The surface this nanobody covers is made of loops and neighboring helices, where exposed backbone lies among aromatic and charged side chains. It belongs to a DUF4326 domain-containing protein from the Terrabacteria group, possibly one domain of a longer chain. All structures and binding effects described here are computed, and only experiments could confirm them.

Target: MQKVVNRRKDREEVYIGRGSKWGNPFKVGEHGAKGECVQLFTEWICRGEGRYLLNQLGELEGKTLGCYCAPKGGTDHTHRPWVCHGQVLLALLQHRRAKLSRRAAA

Starting nanobody: EVQLQESGGGLVQAGGSLRLSCAASGSISRIISTGWYRQAPGKQREVVAVILSSGTTGYVDSVKGRFTISRDNAKNTVYLQMNSLKPEDTAVYYCNVLLSTRPAKYEWGKGTLVTVSS

Structure prediction before any mutation:
């Protein structure tokens, strides 16, 4: 299962934090609490200006993601509540993978 | 509030170039991101390119390698350099900004027409 790791603690294959196109544009403290900023990111990438990234998710497929917001030891989309936008990206990747599997089985 | 003024649209032959400008004024410190969108006749408005306040850029696949979004902070202006233009790029181009209001909200420019002839 793909994970998002904290790059201060672990090595990543793809950086998804600030400065990357995958970064969460909503800052904790400025735009909301941690959970609020993850929700704002979800809305932004799924239905907002960031939705062009949905067609580019393949760049992340099978790779360990890294940012500074992931907890020690890493996490994935199955751990609630979500504290890192990387968990949103992993959920989108899982949905994409499931959709591709259904298409192949048809 | 933020006011946006687009410019730089016009008629150009296929293979040509145009540079669009989006000058912002007002409460510009609230801007989270600036985007360029386009709407062709009979189609929905679609995102073309985005620049975040961090300086990070993103593009839809159909324009990658041809279009470049950039920002001049001294002029509070975001540009879209459009090279290798194709007739399918013909559209009204809009800039917008995403503002850090609660709830977060978009402000839109009035649009500038780009026509690419074959």
């Amino acid at each position: 299962m793909q994970k998002v790791v904290n790059r201060r603690k672990d090595r990543e294959e793809v950086y998804i934090g600030r400065g990357s196109k995958w970064g969460n544009p909503f800052k904790v403290g400025e735009h909301g609490a941690k959970g609020e900023c993850v929700q704002l990111f979800t809305e932004w990438i799924c239905r907002g200006e960031g939705r062009y990234l949905l067609n580019q998710l393949g760049e992340l497929e099978g790779k360990t993601l890294g940012c500074y917001c992931a907890p020690k030891g890493g996490t994935d989309h199955t751990h609630r509540p979500w504290v890192c936008h990387g968990q949103v990206l992993l959920a989108l990747l899982q949905h994409r993978r499931a959709k591709l599997s259904r298409r192949a089985a048809a | 509030e933020v006011q946006l003024q687009e410019s730089g649209g016009g008629l150009v032959q296929a293979g040509g170039s145009l540079r669009l400008s989006c000058a912002a004024s007002g409460s510009i410190s609230r801007i989270i991101s600036t985007g360029w969108y386009r709407q062709a006749p009979g189609k929905q408005r679609e995102v073309v390119a985005v620049i975040l306040s961090s300086g990070t850029t993103g593009y839809v696949d159909s324009v990658k390698g041809r279009f470049t979004i950039s920002r001049d902070n001294a002029k509070n202006t975001v540009y879209l350099q459009m090279n290798s233009l194709k007739p399918e790029d013909t559209a009204v181009y809009y800039c917008n900004v995403l503002l850090s209001t609660r709830p977060a909200k978009y402000e839109w420019g009035k649009g500038t027409l780009v026509t690419v002839s074959s």

Numbering runs sequentially along each chain, without an antibody numbering scheme. At the start, binder I32 in CDR1 rests against P25, F26 and H31 in the target's loops. Binder S33, Y37 and Y106 hydrogen-bond to target E49. Along the target's helices, binder V47 and V50 lie against Y52, while binder Y59 and D61 hydrogen-bond to Q56. Each candidate carries replacements in the binder and is compared with the incumbent, the best design so far.

The predicted effect of T34I, in CDR1, on binding is favorable. Threonine and isoleucine both merely graze target E49, so the contacts do not explain the gain. Both branch close to the backbone, but isoleucine is larger and nonpolar, and it may help indirectly by supporting the loop. This candidate becomes the incumbent.

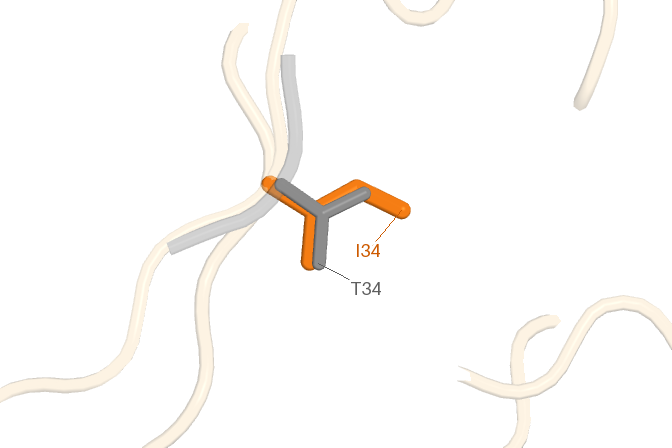
T34I is shown with no target residue near enough to draw, in a scheme where old side chains are gray, new ones orange and target residues blue. Each close-up shows one of several predicted models, with close polar atoms joined by dashes; some don't hold up in repeat predictions, and the text doesn't count them.

For binding to the target, L52R in CDR2 is computed to be beneficial. Leucine rests only against target P25. Arginine keeps that contact, reaches target W44 and hydrogen-bonds to the backbone of target K21 and G23. Its long chain ends in a guanidinium group, a good donor to exposed carbonyl oxygens, which probably explains why it suits this loop. R52 is carried forward.

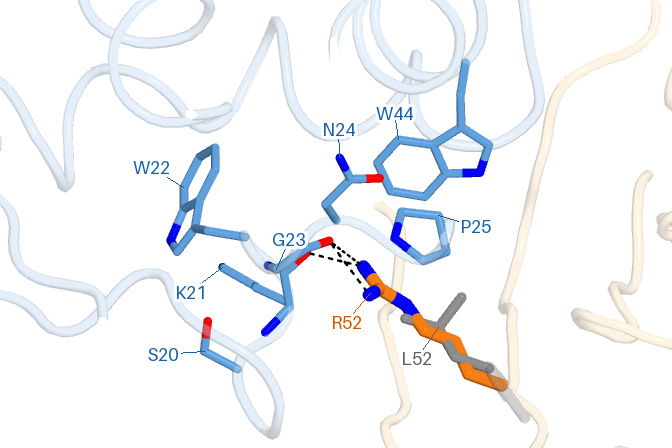
L52R is shown with target residues S20 through P25 and W44.

Against the incumbent, Y59E in CDR2 is predicted to make a poorer binder. The hydrogen bond to target Q56 survives, since it uses the binder's backbone, and binder V60 even gains contact with target Y52. The contacts leave the loss unexplained, though exchanging a ring for a charge may disturb the binder's local packing. Y59 stays.

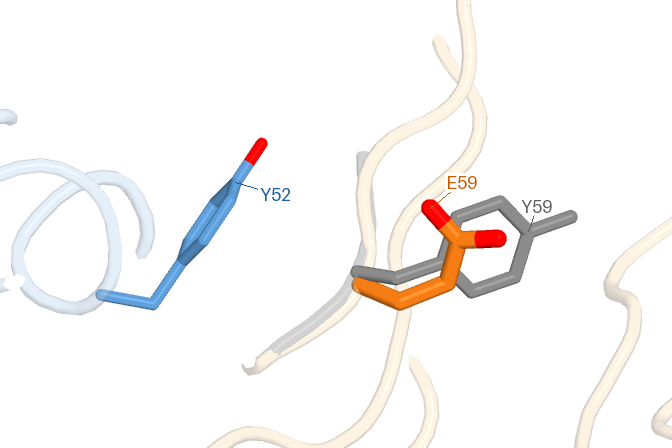
Y59E is shown beside target Y52.

T56I, also in CDR2, is expected to leave affinity for the target about where it is. In this comparison threonine only brushes target G19, S20 and K21, whereas isoleucine settles against G19 and K21. Closer nonpolar contact with this fairly polar stretch apparently adds little, and the incumbent stands.

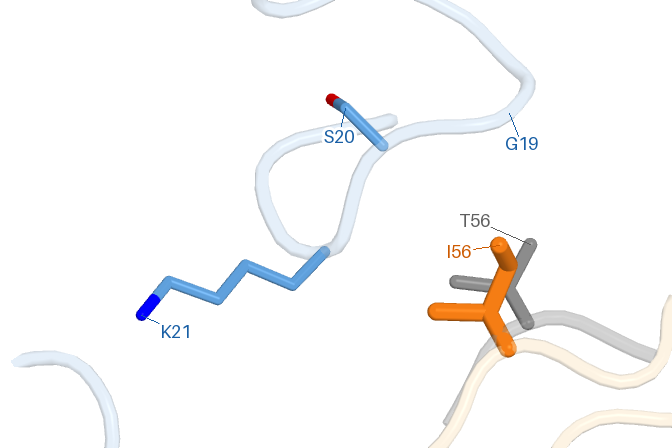
T56I is shown with target G19, S20 and K21.

Together, T57W in CDR2 and Y106R in CDR3 have a strongly unfavorable predicted effect on binding. In the incumbent, T57 grazes target K21, while Y106 lies against target E49 and hydrogen-bonds to its backbone. The candidate cannot be placed reliably on the target, so its contacts are unknown. Added bulk at 57 or loss of the tyrosine could be responsible, and neither replacement is kept.

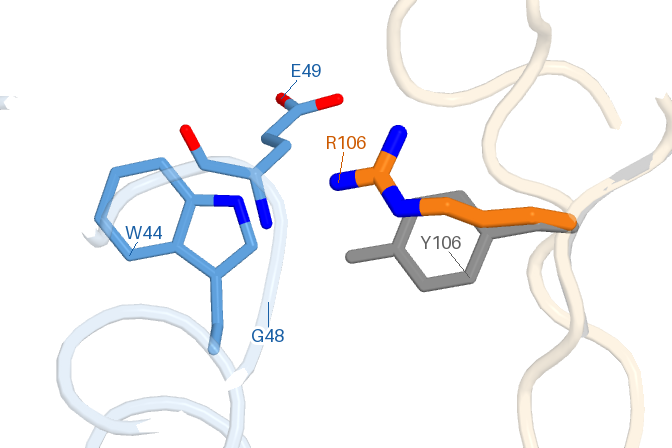
Y106R, laid onto the earlier design's pose, is shown with target W44, G48 and E49.

In the model, the CDR3 pair A104V and K105R benefits binding. Alanine has no lasting contact, but valine reaches target F26 and L40, a hydrophobic patch suited to its branched side chain. Position 105 makes no consistent contact as lysine or arginine. Valine is the more visible explanation, although this candidate cannot separate the two. Both pass into the incumbent.

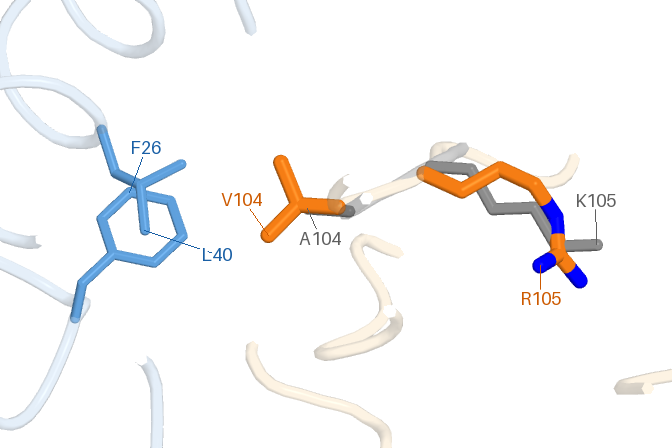
A104V and K105R are shown with target F26 and L40.

S100F, in the same loop, is predicted to leave the nanobody a poorer binder than the incumbent. Serine just brushes target H31, while phenylalanine lies against both H31 and F26. However, binder V104 loses its contact with target L40. The ring may compete with its neighbor for room, so a new contact has to be weighed against what it displaces. The incumbent is unchanged.

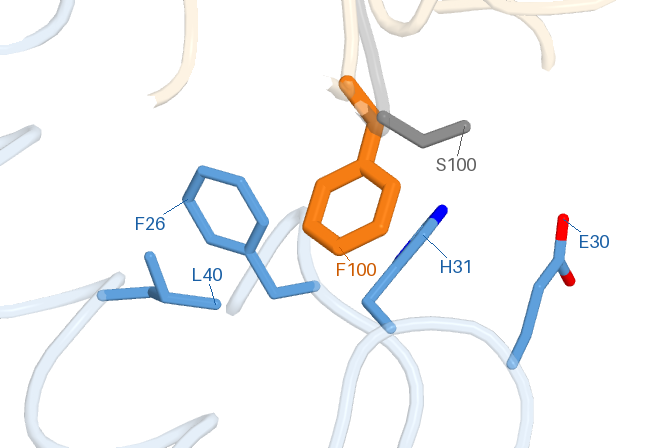
S100F is shown with target F26, E30, H31 and L40.

S54N in CDR2 is expected to keep affinity roughly intact. Serine makes no persistent contact, and the longer asparagine only skims target G19 without forming a hydrogen bond. This position seems to sit at the rim of the interface, where either polar side chain can face water. The candidate is not adopted.

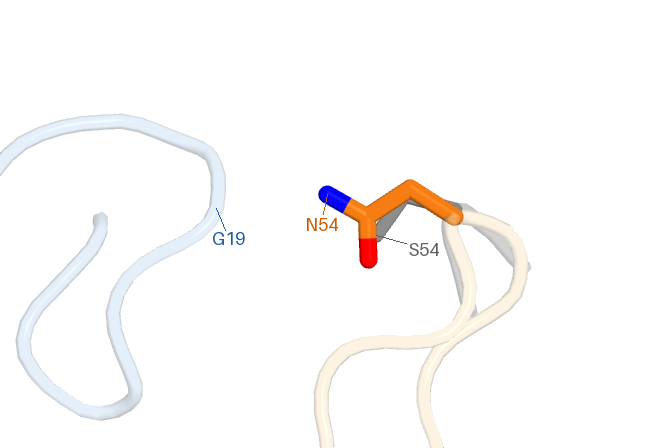
S54N is shown beside target G19.

The combination of I34T, T56I, P103S and V104P, spanning all three CDRs, has a strongly unfavorable computed effect on binding. Positions 34 and 103 make no steady contact before or after. I56 keeps threonine's contact with target G19 but loses S20, and P104 touches target F26 and L40 as valine does. Elsewhere, binder I32 and R52 slip off target P25, and binder D61 no longer nestles against target Q56. Undoing the helpful T34I may contribute, as may moving a rigid proline along CDR3, but no single cause is isolated. All four are set aside.

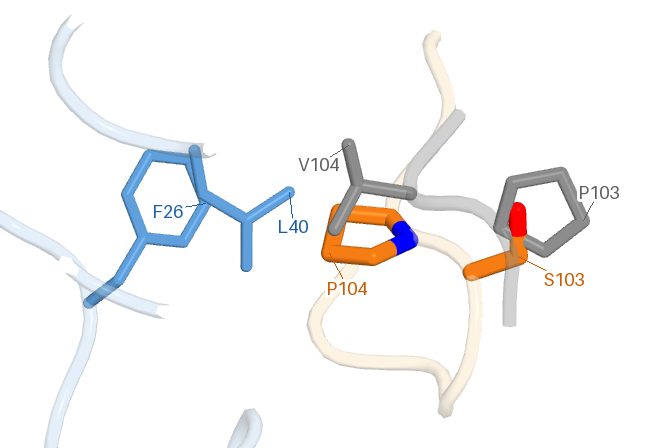
V104P and P103S are shown with target F26 and L40.

For binding, R52S is modelled as very harmful. Serine makes no steady contact, giving up arginine's hydrogen bonds to the backbone of target K21 and G23 and its contacts with P25 and W44. It can donate a hydrogen bond, but is presumably too short to reach. With the leucine comparison, this suggests that the position needs both length and donor groups. R52 remains.

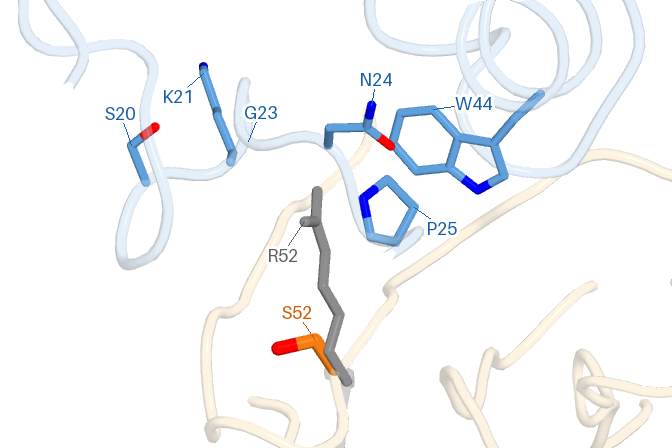
R52S is shown with target S20, K21, G23, N24, P25 and W44.

Against the incumbent, G58T in CDR2 is predicted to give a much poorer binder. Glycine lightly touches target Y52, and with threonine no trustworthy bound arrangement emerges. There may be no room for a branched side chain beside this helix, or the binder may need glycine's backbone freedom. G58 is retained.

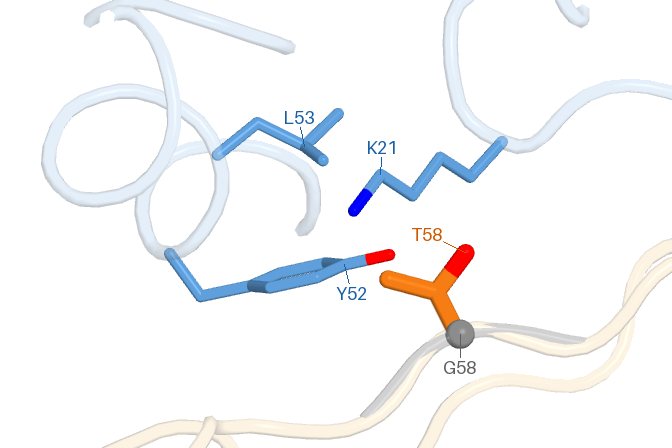
G58T, laid onto the earlier design's pose, is shown with target K21, Y52 and L53.

R52W, T56N, G58I and Y59Q, all in CDR2, are together expected to lower affinity sharply. The placement is too uncertain to say what becomes of the old contacts, which run from the target's G19 loop to Y52 and Q56. Losing arginine and filling the glycine position both echo earlier losses, but blame cannot be divided among the four. The incumbent stands.

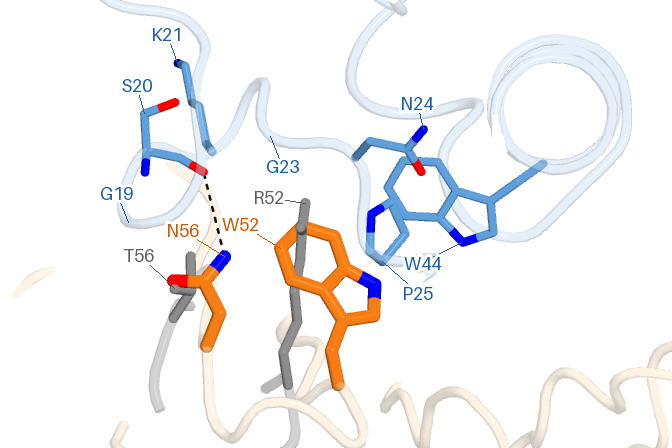
R52W and T56N are shown with target G19, S20, K21, G23, N24, P25 and W44.

The predicted effect of combining S54N and T56I in CDR2 with S100F and P103S in CDR3 is favorable. N54 now skims target R18 and G19, I56 lies against G19 but leaves S20, and position 103 still has no steady contact. Where serine brushed target H31, F100 rests against H31 and L40. Binder V104 gives up L40, and binder I32 and R52 lose target P25.

Individually, S54N and T56I are neutral in the predictions and S100F is harmful, so context matters. Removing proline may let CDR3 seat the ring against target L40, which it misses when introduced alone. That is only an inference, since P103S is not tested by itself. All four enter the incumbent.

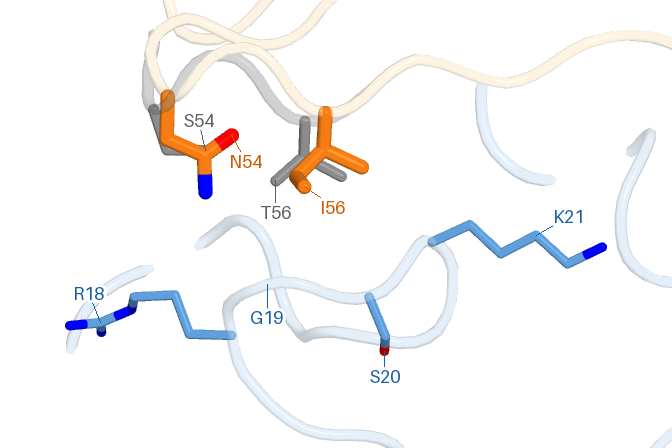
T56I and S54N are shown with target R18, G19, S20 and K21.

For binding to the target, Y106F in CDR3 is computed to be very harmful. Removing just the hydroxyl eliminates the hydrogen bond to the backbone of target E49, and the ring now only grazes that residue. Binder V47 also loses target E49, and binder F100 loses target L40. The hydroxyl appears to hold a wider part of the interface in position, and Y106 stays.

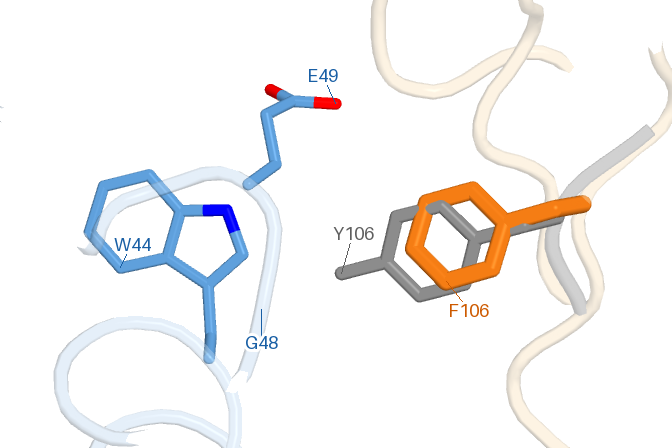
Y106F is shown with target W44, G48 and E49.

Against the incumbent, T57R in CDR2 is predicted to leave binding essentially unchanged. Threonine brushes target K21, while arginine makes no lasting contact and probably extends into solvent. This tolerance hints that Y106R is the larger problem in the earlier pairing with T57W, though a rigid tryptophan could behave differently. T57 is kept.

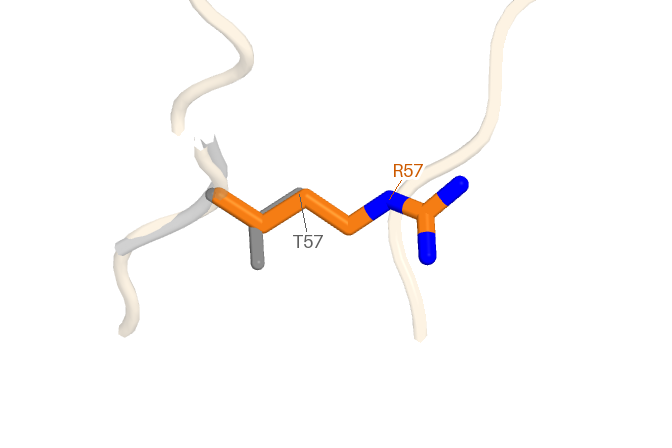
T57R is shown with no target residue near enough to draw.

F100L in CDR3 is expected to lower affinity for the target. Phenylalanine spans target H31 and L40, whereas leucine touches H31 and F26 and misses L40. Both are hydrophobic, so reach and shape probably make the difference. The lone S100F candidate likewise lacks the L40 contact. F100 remains.

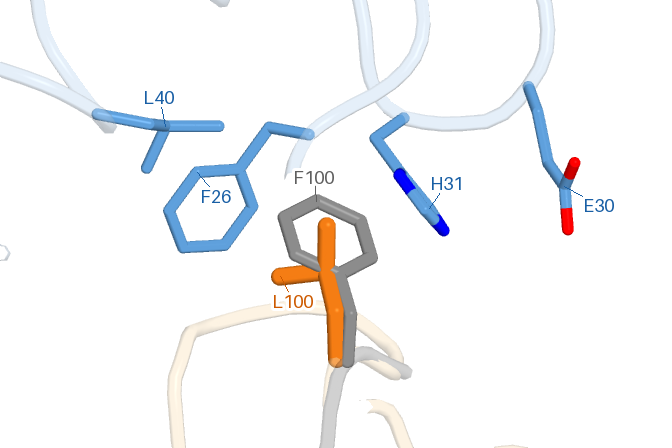
F100L is shown with target F26, E30, H31 and L40.

The best design overall carries T34I, L52R, S54N, T56I, S100F, P103S, A104V and K105R. It is predicted to bind far better than the starting nanobody, and its interface is modelled with confidence.

Final nanobody: EVQLQESGGGLVQAGGSLRLSCAASGSISRIISIGWYRQAPGKQREVVAVIRSNGITGYVDSVKGRFTISRDNAKNTVYLQMNSLKPEDTAVYYCNVLLFTRSVRYEWGKGTLVTVSS

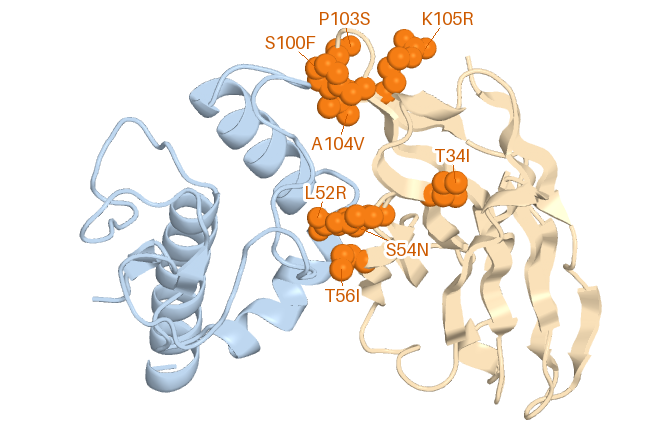
The final complex shows the target in pale blue and the binder in pale orange, with side chains that differ from the start as orange spheres.

For this target, the predictions favor long side chains that hydrogen-bond to exposed backbone: arginine at binder position 52 for target K21 and G23, and tyrosine at 106 for target E49. They also favor hydrophobic cover of target F26, H31 and L40, supplied by binder I32, V104 and F100, with the phenylalanine useful only in a setting where it reaches L40. Isoleucine is preferred to threonine at 34, and tyrosine to glutamate at 59. Binder S33, V47, V50 and D61 complete the contacts with target E49, Y52 and Q56, though they go untested, while positions 54, 56 and 57 tolerate some variation. The changes to avoid are shortening R52, removing the hydroxyl of Y106, replacing G58 with a branched residue, and adding CDR3 bulk that leaves target L40 uncovered.